Client: The target is the purine-binding chemotaxis protein CheW from Brockia lithotrophica.

Its sequence is: MELLRTEGKEGRERESKFVFFRLGSEMYGVDVRYVRSIERLGAVTRVPHSPPYVRGVMNLRGSVIPLVDLRLRLGLPAGETSERTRVLIVNLGDKEIGYIVDEANDVRDLTEASVEPTPEVAKTERARYLAGVARIGEELVLLLDLTRILNEEETQELEEMR

The starting nanobody is: QVQLVESGGGLVQPGGSLRLSCAASGIIFFFSDAGWYRQAPGKQRELVARSFPVGSPDYADSVKGRFTISRDNDKSTVYLQMNSLKPEDTAVYYCNIQSLLSGDLSGDESWGQGTQVTVSS

Co-folded model of the target and the binder:
């Protein structure tokens, strides 16, 4: 459960901050340490011959950011964009990637006690990207491990689109 | 509840400097756009400077090179350093914070009460 540790403090209850977002009817969370910013979806320039989960690139105040359709990457049905659509700008090393999500809902601390291993019945293709699940009231939140969403080759391919 | 506490305004001579501060509470400052607007008597409120979590700030043409916006995420505070002040900079300056979270669009924007800046000889 590496993504759930509060760094640097011995003797305190371990907490990690997560950005909560929605894909369709399901709530997801990612470790905030990887999220550089949350942005509105701007104009998208398509990139020929890109993988199906690549929406294209977006100009963010002079920076060209490759955009991944996170629904398609996780094997979910395609969705429509709306006024609530957001792009999670993610830093993985020296590389910036934008993940398109349906809403960015909240940022919350999670303790180790609130996180459970991914249930056996939920182990599908999507499960390879999960770090665990958490319960927030009556709602189940699927915790994604951003380091697993794209492998090194896929990440390099996106970098070449910049 | 979102609260914005502005400070740093006042009376200053032409060519002088002031530093405005706006401390925010009740909001996730790190994922917010933060900025300063101003309104002179008889004029509409206009953007002065806007800081984004990532990327270069945006400035009105009339203040470029003289004003610098900065932020301190640990203190949830946005600053406006105003140098080489001119009489036309005289206005009430308002802090504005806009959340980039999209769960409730209607509650995403907050304004300060305003702080007066007066530049006169």
């Amino acid at each position: 459960m590496e993504l759930l540790r509060t760094e640097g403090k011995e003797g305190r209850e371990r907490e990690s901050k997560f950005v909560f977002f929605r894909l369709g009817s399901e709530m997801y969370g990612v470790d905030v340490r990887y999220v550089r910013s949350i942005e509105r979806l701007g104009a998208v320039t398509r990139v020929p011959h890109s993988p199906p989960y690549v929406r294209g690139v977006m100009n963010l105040r002079g920076s060209v950011i490759p955009l991944v359709d996170l629904r398609l990457r996780l094997g979910l049905p395609a969705g429509e964009t709306s006024e609530r659509t957001r792009v999670l700008i993610v830093n993985l090393g020296d590389k910036e990637i934008g993940y398109i999500v349906d809403e960015a809902n909240d940022v919350r601390d999670l303790t180790e006690a609130s996180v459970e291993p991914t249930p056996e019945v939920a182990k599908t293709e999507r499960a390879r990207y999960l770090a665990g699940v958490a319960r927030i009231g009556e709602e189940l939140v699927l915790l994604l491990d951003l380091t697993r969403i794209l492998n090194e080759e896929e990440t390099q391919e996106l970098e070449e689109m910049r | 509840q979102v609260q914005l506490v502005e400070s740093g305004g006042g009376l200053v001579q032409p060519g002088g400097s002031l530093r405005l501060s706006c401390a925010a509470s009740g909001i996730i400052f790190f994922f917010s756009d933060a900025g300063w607007y101003r309104q002179a008597p008889g004029k509409q409120r206009e953007l002065v400077a806007r800081s984004f979590p990532v990327g270069s700030p945006d400035y009105a043409d009339s203040v470029k090179g003289r004003f610098t916006i900065s932020r301190d995420n640990d203190k949830s505070t946005v600053y406006l350093q105003m140098n080489s002040l001119k009489p036309e900079d005289t206005a009430v300056y308002y802090c504005n914070i806009q959340s980039l979270l999209s769960g409730d669009l209607s509650g995403d924007e907050s304004w300060g009460q305003g702080t007066q800046v007066t530049v006169s000889s």

Consultant: Every structure and binding outcome here comes from prediction, and nothing is measured.

Client: The first variant has L100F and L101H in the binder's CDR3. L100 rests against target I38 and makes a backbone hydrogen bond to target R86, while L101 contacts target A104. What happens?

Consultant: The pair is predicted to weaken binding greatly, so the starting design remains the incumbent, the best so far. The pose shifts, F100 only grazes target I38, and H101 has no lasting contact. Rings may fit poorly where the leucines sit, though neither substitution is tested alone.

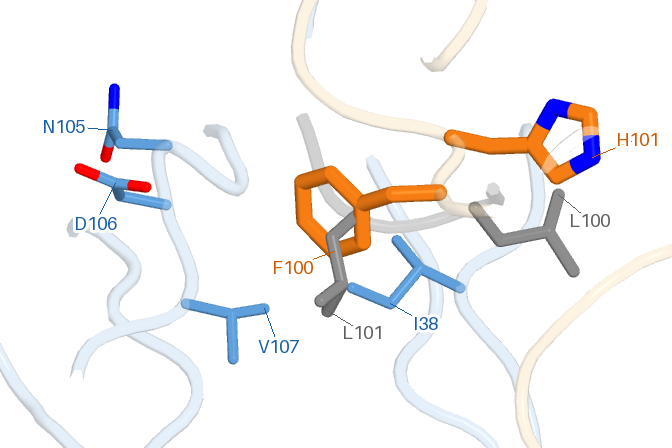
L100F and L101H are shown with target I38, N105, D106 and V107, the old binder overlaid on the new pose, with old side chains gray, new ones orange and target residues blue. Here and below, any dashes link polar atoms that lie close in one sampled model; the text follows the consensus of the predictions, so the two can differ.

Client: What about F52T with L105Y? F52 in CDR2 lies against target R61, and L105 in CDR3 against target R84.

Consultant: This is computed to be strongly unfavorable. T52 still meets target R61 and adds a hydrogen bond, but Y105 has no steady partner. The cost could come from losing the ring against one arginine, the leucine against the other, or both.

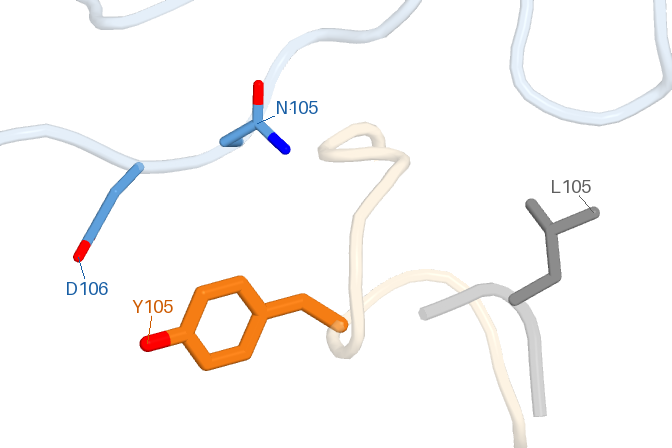
L105Y appears with target N105 and D106, the old binder overlaid on the new pose.

Client: And F31V alone? This CDR1 phenylalanine nestles among target V19, V32, V35, S37, I38 and V107.

Consultant: It is expected to reduce affinity. Of those target residues, V31 reaches only I38, although binder F30 now meets target V32. Valine is probably too small to fill this mostly hydrophobic patch.

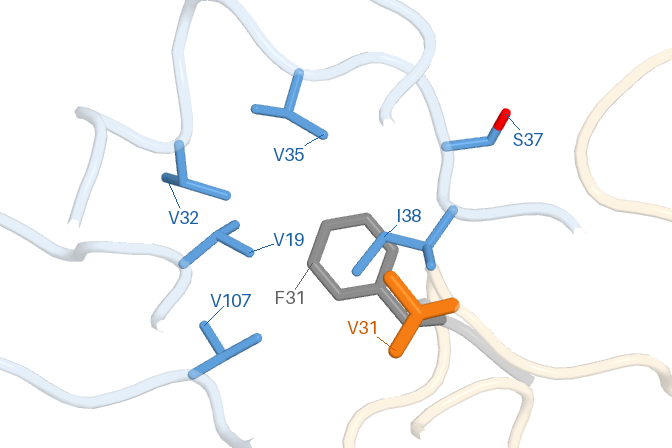
F31V is shown with target V19, V32, V35, S37, I38 and V107.

Client: How do P53S and V54Q fare in CDR2? P53 brushes target S37. V54 contacts target R36 and S37, and its backbone hydrogen-bonds to target R61.

Consultant: They are predicted to strengthen binding, and both enter the incumbent. S53 still only brushes the target, while Q54 keeps the valine's contacts and adds a hydrogen bond to the backbone of target R36. That bond is a plausible reason, but removing the proline may also let the loop adjust.

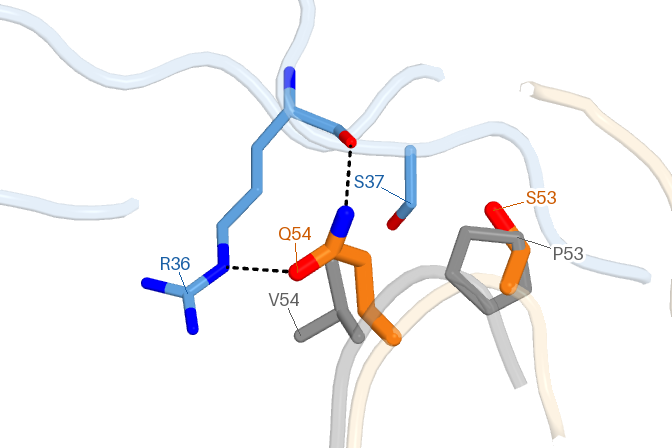
V54Q and P53S are drawn with target R36 and S37.

Client: On that incumbent, what do S99E and S102D do in CDR3? S99 skims target R40. S102 sits against target R84 and R86 and hydrogen-bonds with target R84 and A104.

Consultant: They are predicted to destabilize the complex severely. No reliable pose emerges, so contacts cannot explain the result. Nearby target arginines evidently do not guarantee a place for acidic side chains.

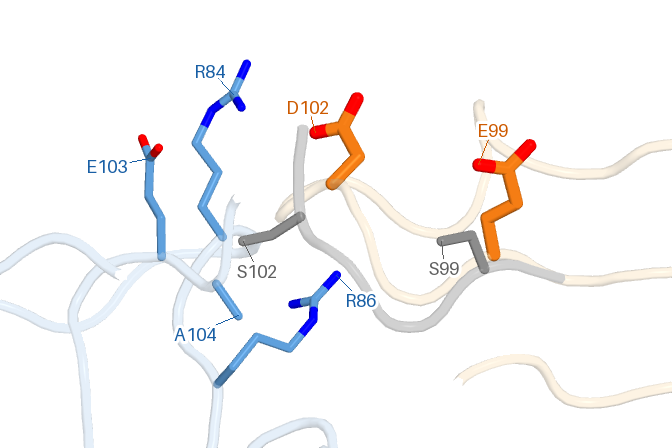
S102D and S99E are overlaid on the earlier design's pose, with target R84, R86, E103 and A104.

Client: What if L100D alone replaces the leucine that meets target I38 and R86?

Consultant: That is expected to reduce affinity sharply. The binder adopts a different pose, with D100 only just reaching target E39. A charged group is probably a poor replacement for nonpolar contact with target I38.

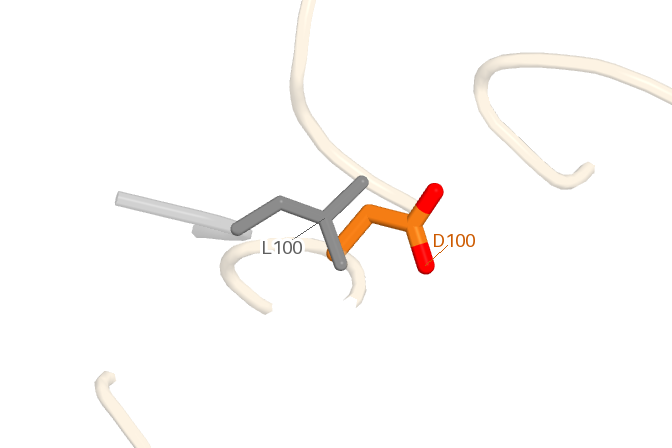
L100D is shown with the old binder overlaid on the new pose and no target residue near enough to draw.

Client: Suppose F30D accompanies S102D. F30 in CDR1 lightly touches target V35 and R36, and S102 bonds to target R84 and A104.

Consultant: The combination is computed to be highly unfavorable. The pose shifts, D30 has no stable contact, and D102 loses the serine's hydrogen bonds, merely grazing target A104 and N105. Both variants with S102D fare badly, which casts suspicion on it without isolating it.

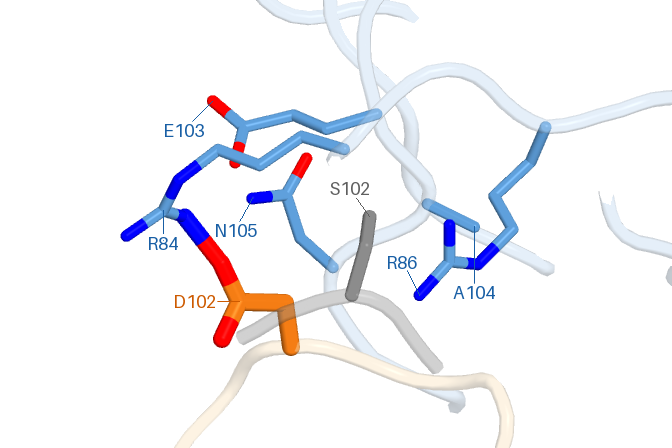
S102D appears with target R84, R86, E103, A104 and N105.

Client: What of F31L with G103V? F31 occupies the patch around target V19 and I38, while G103 in CDR3 skims target R84 and A104.

Consultant: Binding is predicted to weaken greatly, and the binder cannot be placed with confidence. Leucine may underfill the patch, or valine may restrict a loop that needs glycine's flexibility, but both ideas are conjecture.

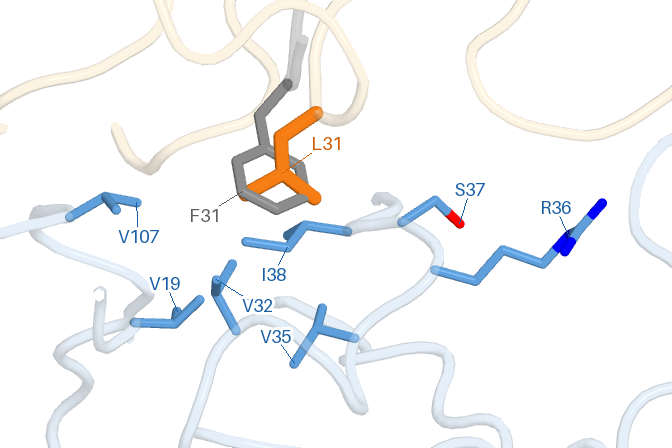
F31L is drawn with target V19, V32, V35, R36, S37, I38 and V107.

Client: And F30G with S32L in CDR1? F30 brushes target V35 and R36, and S32 has no regular target partner.

Consultant: These are predicted to destabilize the complex heavily. There is no dependable pose to explain why. Since neither old residue offers much contact, a change in loop shape is one possibility.

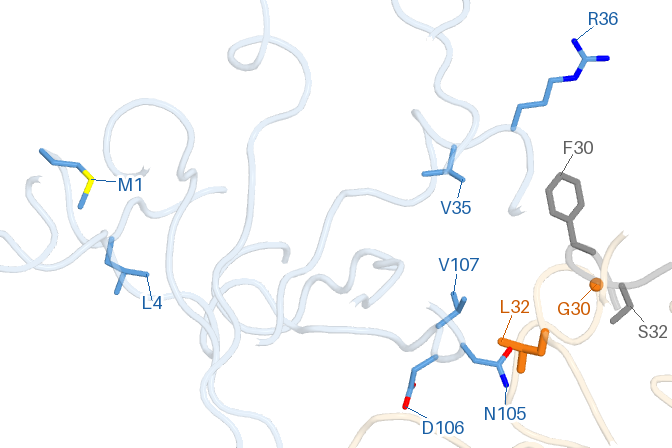
F30G and S32L are shown with target M1, L4, V35, R36, N105, D106 and V107.

Client: How does F31V do alongside S102R? F31 covers the target's hydrophobic patch, and S102 lies against target R84 and R86.

Consultant: Together they are expected to reduce affinity drastically, leaving no trustworthy pose. F31V is already unfavorable alone in the starting design, and a positive charge beside the target's arginines may add to the cost.

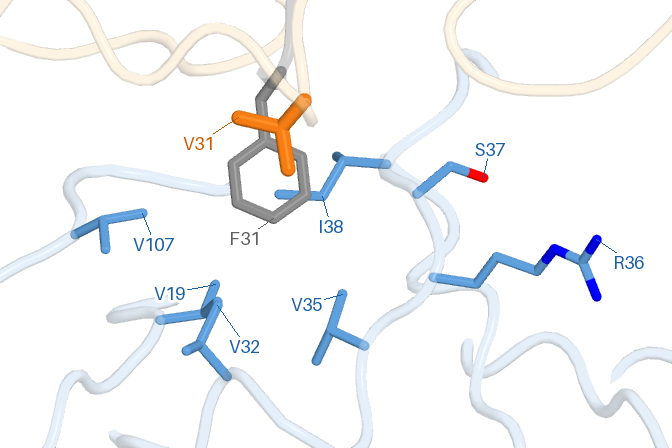
F31V appears with target V19, V32, V35, R36, S37, I38 and V107.

Client: What about I28Y and S102A? I28 in CDR1 contacts target V107, and S102 hydrogen-bonds to the target backbone at R84 and A104.

Consultant: Predicted binding is essentially unchanged, and the incumbent stays. Y28 still meets target V107, while A102 keeps only the backbone-to-backbone bond with target A104. Binder L101 gains contact with target D106, and binder D108 forms a salt bridge with target R86, perhaps offsetting the lost bonds.

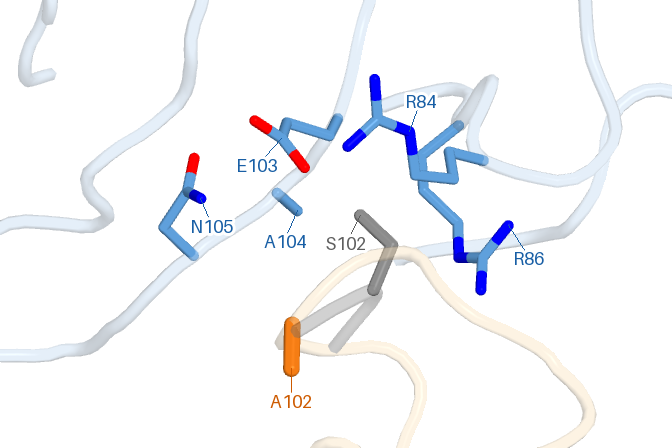
S102A is drawn with target R84, R86, E103, A104 and N105.

Client: Consider Q54V with L101T. Q54 contacts target R36 and S37 and bonds to the former's backbone, while L101 rests on target A104.

Consultant: This variant is computed to be very unfavorable. V54 lacks the glutamine's side-chain bond, T101 makes only glancing contacts, and binder S102 loses contacts with target R84 and R86. New salt bridges to target R40 and R86 apparently cannot compensate. Either substitution could contribute.

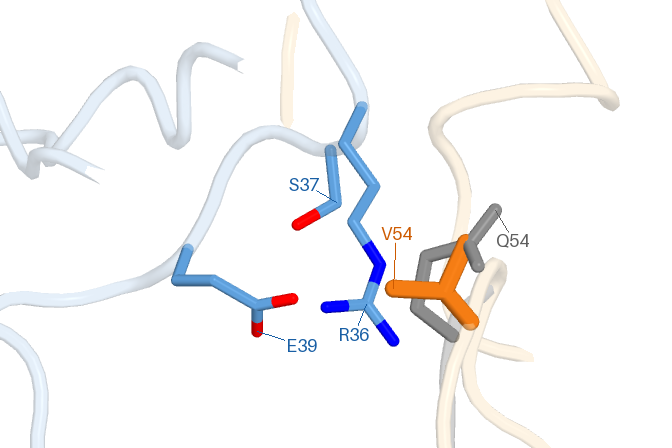
Q54V is shown with target R36, S37 and E39.

Client: What does F30S do alone, given the phenylalanine's light touch on target V35 and R36?

Consultant: It is expected to enhance affinity and joins the incumbent. S30 has no persistent contact itself. However, binder Q54 trades its bond to the backbone of target R36 for hydrogen bonds to target S37 and E96, and it reaches target L60. The benefit may be indirect, with removal of a bulky ring letting CDR2 settle.

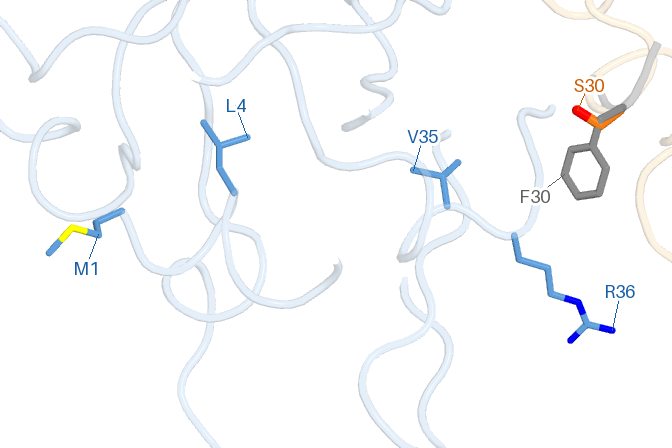
F30S appears with target M1, L4, V35 and R36.

Client: From there, how about L100V and S102Y? L100 meets target I38 and R86. S102 now contacts target R84, R86 and E103 and still bonds to the target backbone.

Consultant: The pair is predicted to weaken binding substantially. V100 keeps the leucine's partners. Y102 hydrogen-bonds to target R84 but loses the side-chain bonds to the target backbone and the contacts with target R86 and E103. Binder Q54 also leaves target L60. The rigid ring may fit poorly, or the shorter valine may bury less surface.

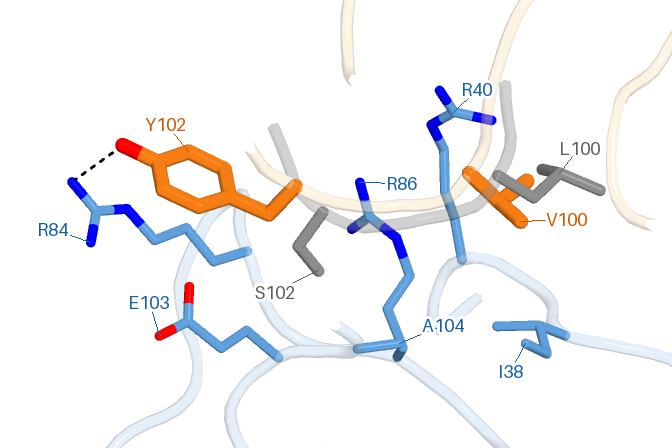
S102Y and L100V are drawn with target I38, R40, R84, R86, E103 and A104.

Client: And S53L with Q54D? S53 grazes target S37 and E39, while Q54 engages target R36, S37, L60, R61 and E96.

Consultant: They are predicted to destabilize the complex greatly. L53 lies against target S37 and I38, and binder F31 loses target V35 and S37. D54 forms a salt bridge with target R61, but gives up the glutamine's hydrogen bonds and sits near the like charge of target E39. Repulsion and crowding are both plausible causes.

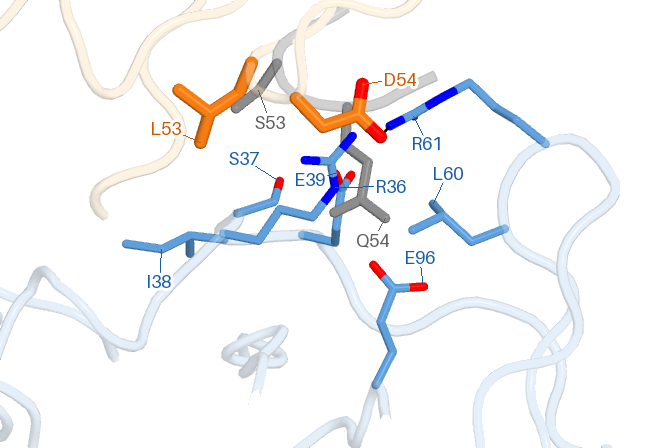
Q54D and S53L are shown with target R36, S37, I38, E39, L60, R61 and E96.

Client: What follows from L101G and L105M? L101 contacts target A104, and L105 now only skims target R84.

Consultant: These are expected to reduce affinity steeply, and the pose is too uncertain to read. Glycine removes a nonpolar side chain and may loosen the loop, but its effect cannot be separated from the methionine's.

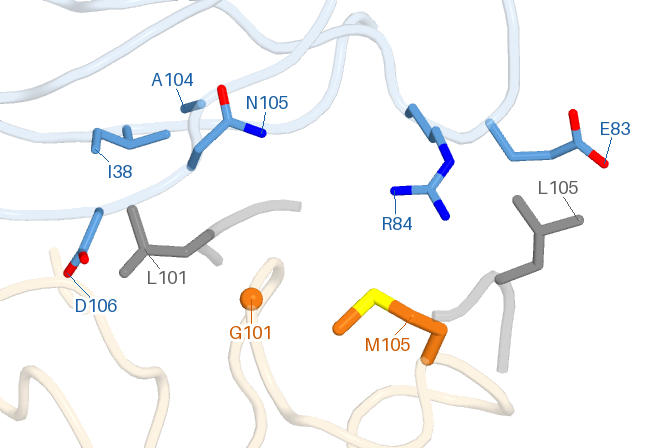
L101G and L105M are overlaid on the earlier design's pose, with target I38, E83, R84, A104, N105 and D106.

Client: What about S102Q with L105D? S102 bonds to the target backbone at R84 and A104, and L105 brushes target R84.

Consultant: This pair is predicted to stabilize the complex, and both are kept. Q102 preserves the serine's contacts and adds a backbone hydrogen bond to target N105, while binder L101 gains target I38. Glutamine's flexible, neutral amide seems suited to the exposed target backbone. D105 might complement the charge of target R84, but their contact stays marginal, and neither substitution can take sole credit.

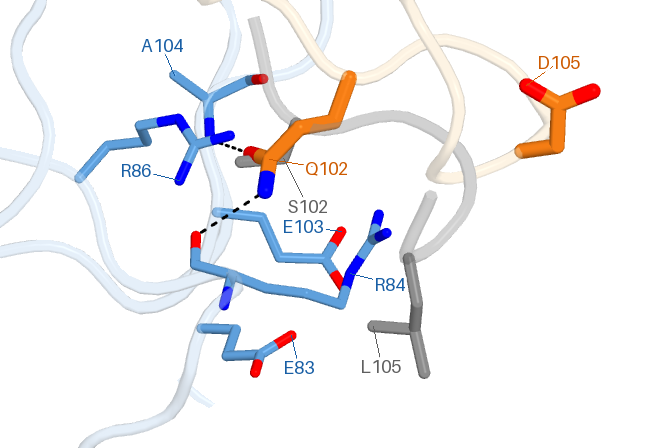
S102Q and L105D appear with target E83, R84, R86, E103 and A104.

Client: Which design is best overall?

Consultant: The incumbent carrying F30S, P53S, V54Q, S102Q and L105D. Together these are expected to enhance affinity greatly over the start, and the interface is predicted with confidence.

Its sequence is: QVQLVESGGGLVQPGGSLRLSCAASGIIFSFSDAGWYRQAPGKQRELVARSFSQGSPDYADSVKGRFTISRDNDKSTVYLQMNSLKPEDTAVYYCNIQSLLQGDDSGDESWGQGTQVTVSS

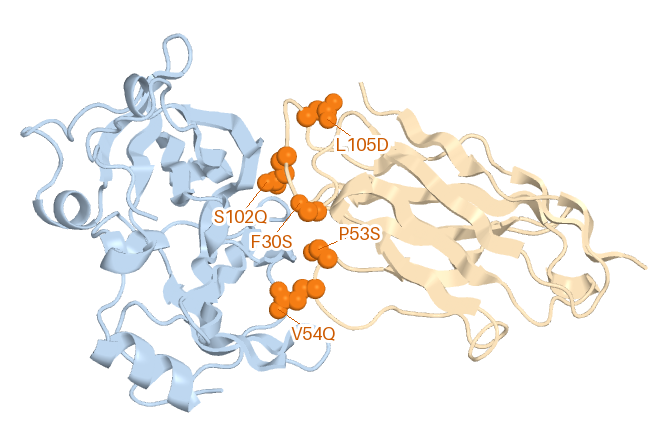
The whole final complex shows the target in pale blue and the binder in pale orange, with side chains that differ from the start as orange spheres.

Client: So what does this target want from a binder?

Consultant: The predictions favor a hydrophobic core bordered by neutral hydrogen-bonding side chains. Binder F31 fills the patch around target V19, V32, V35, I38 and V107, and binder leucines 100 and 101 cover target I38 and A104. Glutamine suits binder position 54, reaching target S37 and E96, and position 102, bonding to the target backbone at R84 and A104. In support, binder I28 meets target V107, binder F52 lies against target R61, and binder D33 forms a salt bridge with target R40. At binder position 30, serine is preferred to phenylalanine.

The predictions argue against shrinking binder F31 to valine or placing aspartate at 100. Less certainly, because the substitutions come in pairs, they also disfavor aspartate at 54, charged or aromatic residues at 102, and giving up the leucine at 101.